Mutating a minibinder against the EIIA domain of a mannitol PTS component

The target is the PTS EIIA type-2 domain of the PTS system mannitol-specific EIICBA component from Buchnera aphidicola subsp. Acyrthosiphon pisum.

Target sequence: FQLNEENIILNQYASNKEEAINIVGKHLVKQGYVKFDYIDSMLEREKMASTWLGESIALPHGTIEAKDSVLKTGIIFCQFPKGVRFGEDVDDIAYLVIGIAAKNNEHIMVVSNITNALDKKDTIQRLSHTTSIKEALSLLTME

Starting minibinder, 92 residues: SEKFRRELNSFLSQLREQKKRLEEQGYKELVIEIEVDEENGLLIVIIRNGDGELIVRIPMNVLPKDKEQVKRFYVGRRLVKQVLDMQGVKLQ

Backbone model:
């Protein structure tokens, strides 16, 4: 899997995390990473325990039982400039929602690379507010 | 603070127990490694696949000096838990 501009969706709006997960999941389907039923698995997984990470980031993904619905490894990076509450506290607001589909152990390496890039404070702020897909891709693929 | 210290120690205990369970079960698709960087006050959680390839390396500040460093510890802890969960492994 290699991140490109088609994996980056800017300027989305959702009133709650379930809506945000549907948006991200539909893009995972559109790219051919997952079957449609993976979206329901993502929603079910989120109910078990929130995928809120902190630092404006959430990592929605499907249950382990849904791995047969993953067609190939991929992610969708989705920006919500007005934020979406993902955690239990009112301030647990995700501006960056990264939908994950991976076969076997491949998604873990993808997640690590992205979270390492996002560990820089300026990167999270810029990704949350950028209107440029090229800038977003550059920030997500920098070391 | 004593609360932070208890949560850190609890997390370490959970990691060590899960590492031990994987080894006792002969589960080789996932390996948990724990390193301490005393000079920088970091706990480093390393997760590798069965081929020894690095899946993730998560440094966490264990001597936080301010509220932001405490928040980053909890971000790291959540990330470790989610990575393990993606592999069907839960900390207890």
């Amino acid at each position: 899997f290699q991140l490109n501009e088609e994996n980056i969706i800017l300027n989305q709006y959702a009133s709650n995390k379930e809506e945000a997960i549907n948006i991200v999941g539909k893009h995972l389907v559109k790219q051919g990473y997952v079957k449609f039923d993976y979206i329901d698995s993502m929603l079910e997984r989120e109910k078990m325990a929130s995928t809120w990470l902190g630092e404006s980031i959430a990592l929605p993904h499907g249950t382990i039982e849904a791995k047969d619905s993953v067609l190939k490894t991929g992610i969708i990076f989705c920006q919500f400039p007005k934020g979406v509450r993902f955690g239990e506290d009112v301030d647990d607001i995700a501006y960056l929602v990264i939908g994950i589909a991976a076969k076997n152990n491949e998604h873990i390496m993808v997640v690590s690379n992205i979270t390492n890039a996002l560990d820089k404070k300026d990167t999270i702020q810029r990704l949350s507010h950028t209107t440029s897909i090229k800038e977003a891709l550059s920030l997500l693929t920098m070391e | 603070s004593e609360k932070f210290r208890r949560e850190l120690n609890s997390f370490l205990s959970q990691l060590r127990e899960q590492k031990k369970r994987l080894e006792e079960q002969g589960y080789k698709e996932l390996v948990i490694e724990i390193e301490v960087d005393e000079e920088n006050g970091l706990l480093i959680v390393i997760i590798r696949n069965g081929d020894g390839e690095l899946i993730v390396r998560i440094p966490m500040n264990v001597l936080p000096k301010d509220k932001e460093q405490v928040k980053r510890f909890y971000v790291g802890r959540r990330l470790v838990k989610q990575v393990l969960d993606m592999q069907g492994v839960k900390l207890q």

All structures and outcomes here are computed rather than measured, so real binding may differ.

When Q82S is introduced, the complex is predicted to be weaker than with the template, the best design so far and at this point the starting one. Binder Q82, in helix 2, lies against target T51 and hydrogen bonds to the backbone of target T51 and W52. Serine loses these contacts and only grazes target L59, while binder R78 loses its hydrogen bond to the backbone of target L53. Serine is polar too, but seems too short to reach this target loop. Glutamine stays.

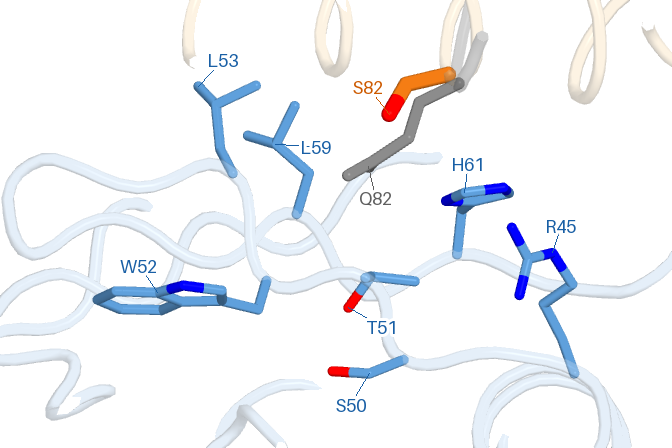
Q82S with target T51, W52 and L59, showing the old side chain in gray, the new one in orange and target residues in blue. Only one of the repeated predictions is pictured each time, with dashes for its possible hydrogen bonds; some don't hold up in repeat predictions, and the text doesn't count them.

If Q82F is tested, it should come out behind the template. The ring meets target L59, H61, I100 and I114, but the hydrogen bonds to target T51 and W52 from this position disappear and the binder shifts on the surface. Both a small polar residue and a large nonpolar one fall short, which suggests that glutamine's combination of reach and hydrogen bonding matters. The mutation is dropped.

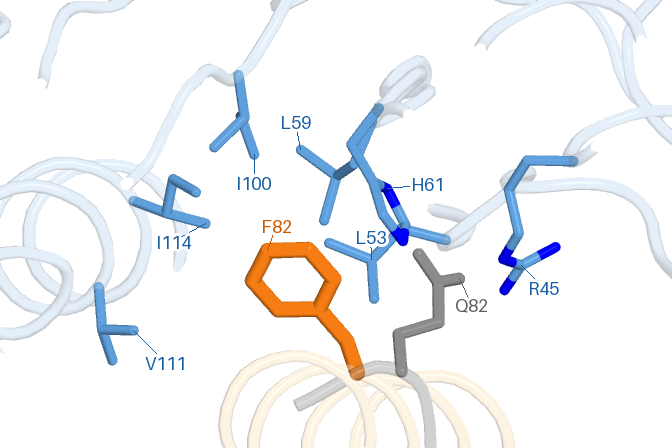
Q82F with target L59, H61, I100 and I114.

If R72Y is engineered into this binder, the target is expected to find it a much unchanged partner. Binder R72, in helix 2, only brushes target E55, D119 and K121. Tyrosine rests against target E55 and hydrogen bonds to the backbone of target L118. Hydrogen bonds also appear at target N105 and H107, while binder R78 loses its bond to target L53. Gains and losses may cancel, and the template keeps arginine.

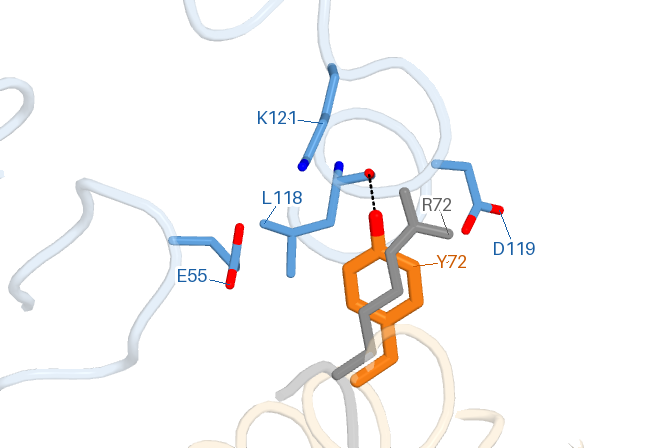
R72Y with target E55, L118, D119 and K121.

The M86N variant's predicted affinity sinks below the template's. Binder M86, in helix 2, lies against target H61 and H107. Asparagine exchanges that packing for a hydrogen bond to target N105, and new contacts from binder L54 and I55 to target M109 do not rescue the variant. A flexible nonpolar side chain probably fits the histidine rings better than a short amide, and methionine stays.

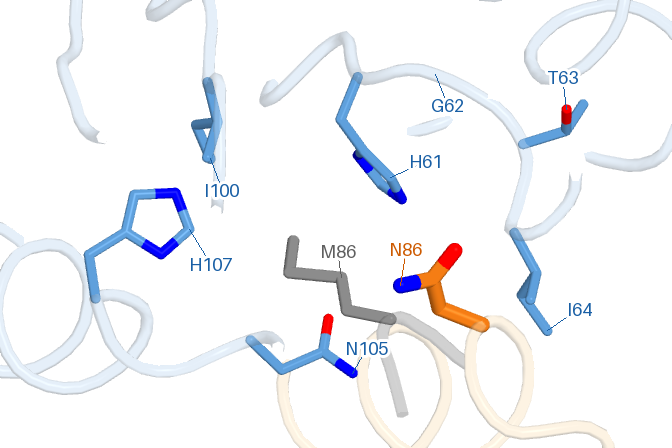
M86N with target H61, N105 and H107.

When I47L is introduced, the modelled complex is tighter. Position 47 lies in binder strand 2, where neither isoleucine nor leucine makes a consistent contact with the target, so the contacts do not explain the gain. Moving the side chain's branch point may adjust packing within the binder, but that is conjecture. This variant becomes the template.

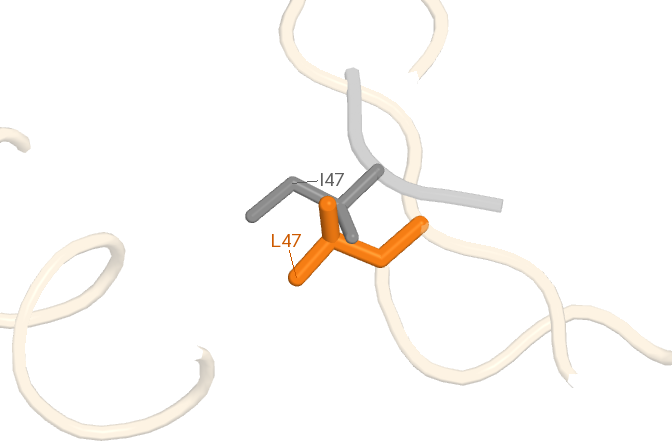
I47L, with no target residue close enough to be drawn.

If Q87Y is tested, it should come out about level with the new template. Binder Q87, in helix 2, only skims target I64 and N104. Tyrosine hydrogen bonds to the backbone of target N104 and leans on target I108. Further contacts form at target I108 and M109, but a hydrogen bond that this template makes from binder R72 to the backbone of target L118 is lost. Added contacts need not improve a design, and the mutation is not kept.

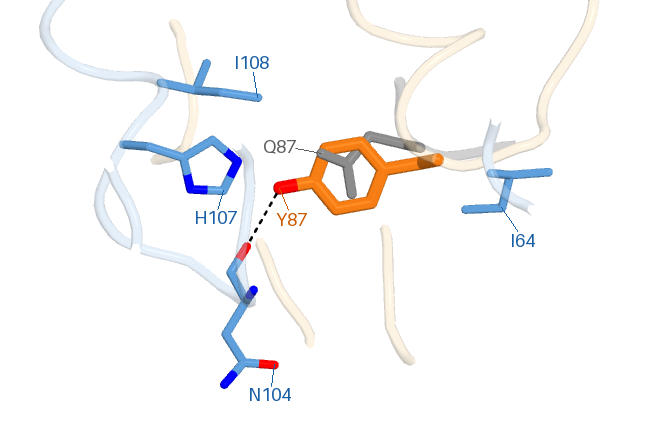
Q87Y with target I64, N104, H107 and I108.

If R57T is engineered into the template, the target is predicted to find it a looser partner. Binder R57, in strand 3, has no lasting target contact, and threonine only just reaches target T115. The larger changes lie elsewhere: despite some new contacts, binder V75 comes away from target L53 and G54, and binder R72 loses its bond to target L118. The cost may therefore be indirect, through the seating of helix 2. Arginine stays.

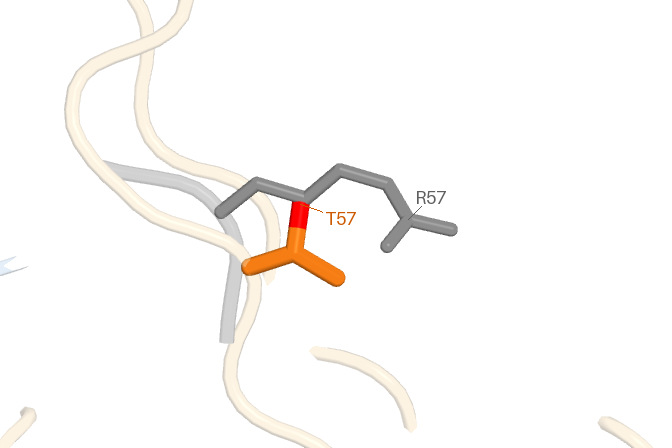
R57T, with no target residue near enough to appear.

The V75D variant's predicted affinity falls far below the template's. Binder V75, in helix 2, nestles against target L53, G54, E55 and L118. With aspartate, the binder cannot be placed reliably, so there are no new contacts to read. A likely cause is that a carboxylate is costly to bury beside two leucines and is also repelled by target E55. Valine stays.

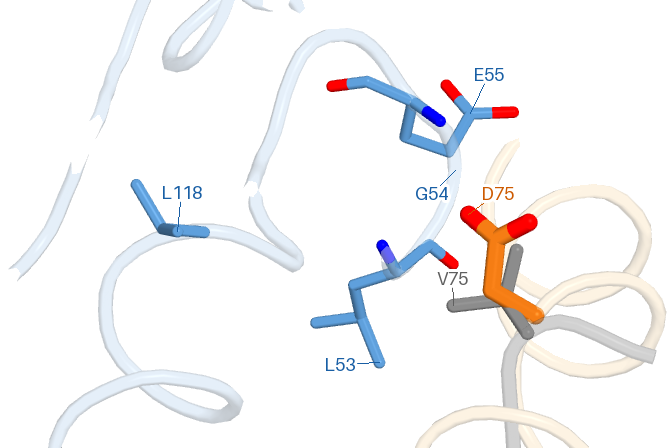
V75D with target L53, G54, E55 and L118.

When R78L is introduced, the complex is expected to be far weaker. Binder R78, in helix 2, lies along target L53 and hydrogen bonds to its backbone, whereas the leucine variant has no dependable binding arrangement. R72Y loses that hydrogen bond without an overall penalty, so the bond alone may not explain the drop. Arginine's length and charge could matter as well, and it is retained.

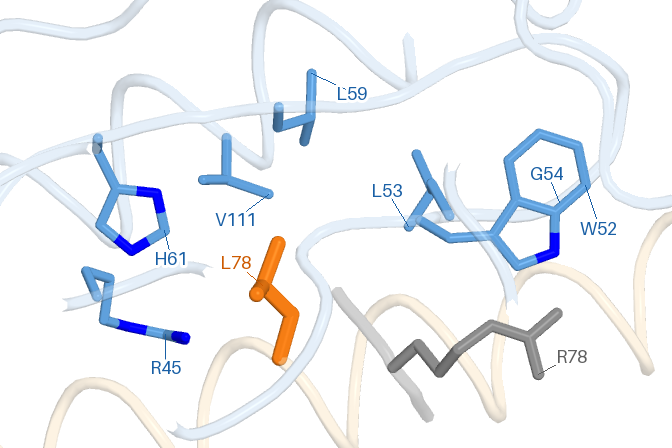
R78L with target W52, L53 and G54.

If V83K is tested, it should finish far behind the template. Binder V83, in helix 2, makes only light contact with target V111 in this template, yet the lysine variant yields no trustworthy model of the complex. Presumably a long, charged side chain cannot be accommodated facing the nonpolar I108 and V111 of the target helix. Even a lightly engaged position can be restrictive, and valine stays.

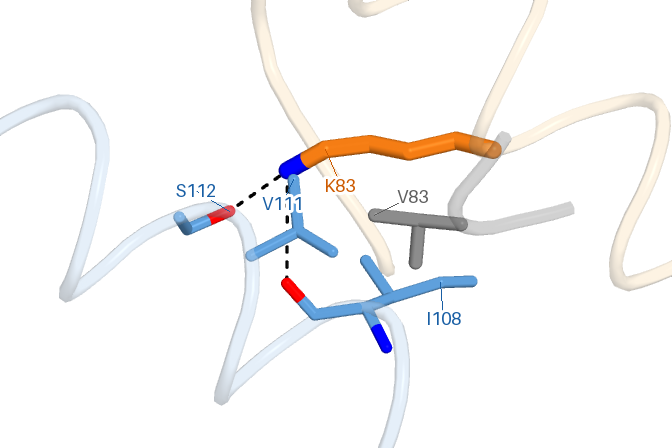
V83K with target I108, V111 and S112.

With V56S engineered into the binder, the target is expected to find it a looser partner. Binder V56, in strand 3, has no consistent target contact, and serine merely grazes target V111. Binder R78 and Q87 gain contacts, but binder L79 parts from target V111, and binder R72 and V75 lose their hold on target L118. A small polar residue here may give the neighboring nonpolar packing less support. The template is unchanged.

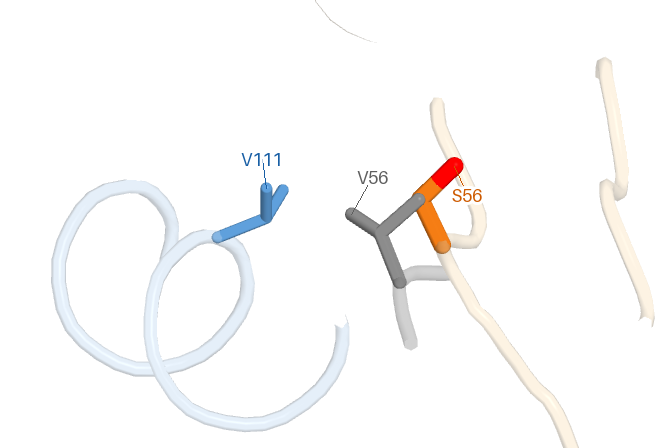
V56S with target V111.

The E68D variant's computed affinity stays roughly level with the template's. Binder E68, in helix 2, sits near target E55, another negative charge. The shorter aspartate withdraws from it, and binder L54, P59 and K71 pick up contacts with target H107, T115 and E55, respectively. The like-charge pair apparently costs little, perhaps because water screens it. The mutation is not carried forward.

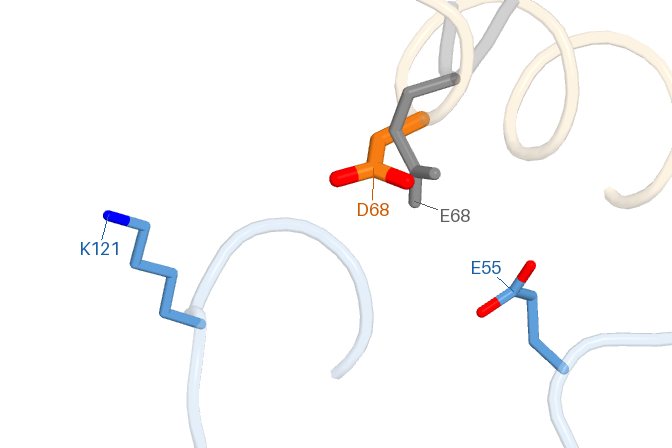
E68D with target E55 and K121.

When V56L is introduced, the predicted complex is tighter. Where valine makes no lasting contact, leucine reaches from strand 3 to target V111 and S112. Binder R78, L79 and M86 gain packing with target W52, T115 and V111, respectively, although contacts with target L118 and I100 are lost. With serine behind valine and leucine ahead of it, nonpolar reach seems to be what this position rewards. The template now carries I47L/V56L.

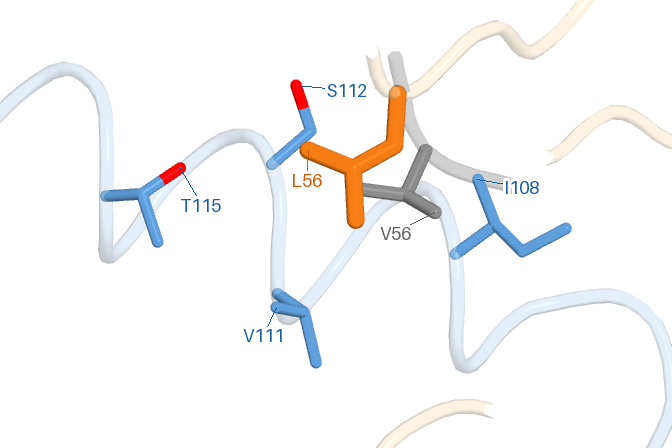
V56L with target I108, V111, S112 and T115.

If G52A is tested, it should come out ahead of that template. Binder G52, in strand 3, has no regular target contact, while alanine sets its methyl group against target M109. The surrounding contacts rearrange: binder L47 meets target I108, binder E53 forms a backbone hydrogen bond with target S112, and binder L54 trades target M109 for S112. Binder L56 loses its contacts with target V111 and S112. The gain could come from the methyl contact, a less flexible strand or this reseating. The mutation is kept.

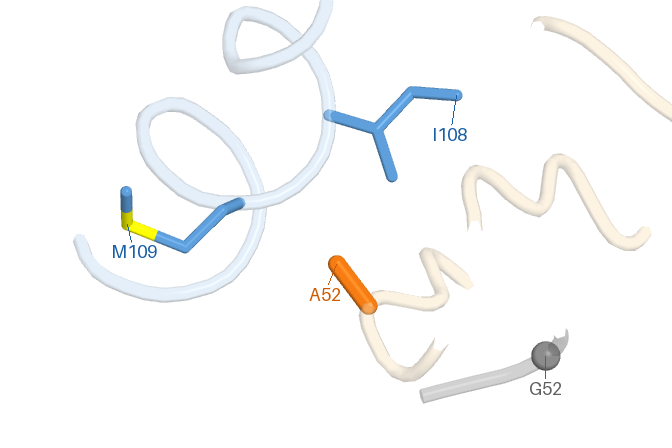
G52A with target I108 and M109, the old binder laid onto the new pose.

The best design overall is I47L/G52A/V56L, predicted to be far better than the start and with a confidently modelled interface.

Final sequence: SEKFRRELNSFLSQLREQKKRLEEQGYKELVIEIEVDEENGLLIVILRNGDAELILRIPMNVLPKDKEQVKRFYVGRRLVKQVLDMQGVKLQ

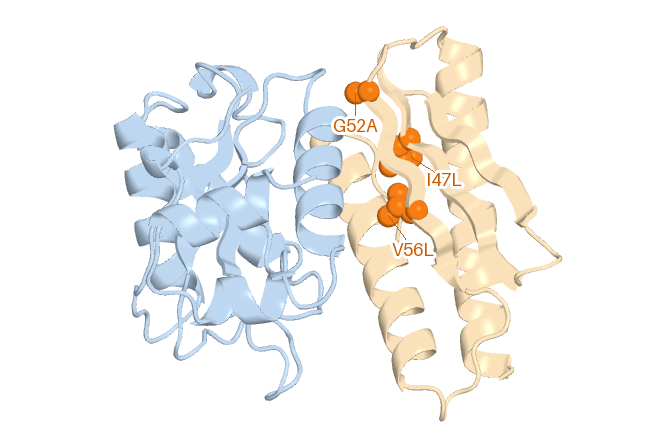
The whole final complex, with the target in pale blue, the binder in pale orange and the side chains that differ from the start as orange spheres.

The predictions favor a binder whose helix 2 spans the target loop around T51 to G54 and the target helix around H107 to V111. At the loop, they favor long hydrogen-bonding side chains that reach the target backbone, binder Q82 and R78, beside the nonpolar binder V75. Binder L79, V83 and M86 supply nonpolar packing at target V111, with the methionine also covering target H61 and H107. Binder D85 adds a salt bridge to target R45, although neither it nor binder L79 is tested by mutation.

The predicted gains all come from modest nonpolar changes in the binder's strands: leucine at 47 and 56, and alanine at 52. In the final model these strands meet target I108, M109, V111 and S112, though binder L56 no longer makes a steady contact itself. Tyrosine at binder 72 or 87 and aspartate at 68 are tolerated without clear benefit. Above all, the predictions favor avoiding charge at binder 75 and 83 and leucine at 78, followed by short polar residues at 56, 57, 82 and 86 and phenylalanine in place of the glutamine at 82.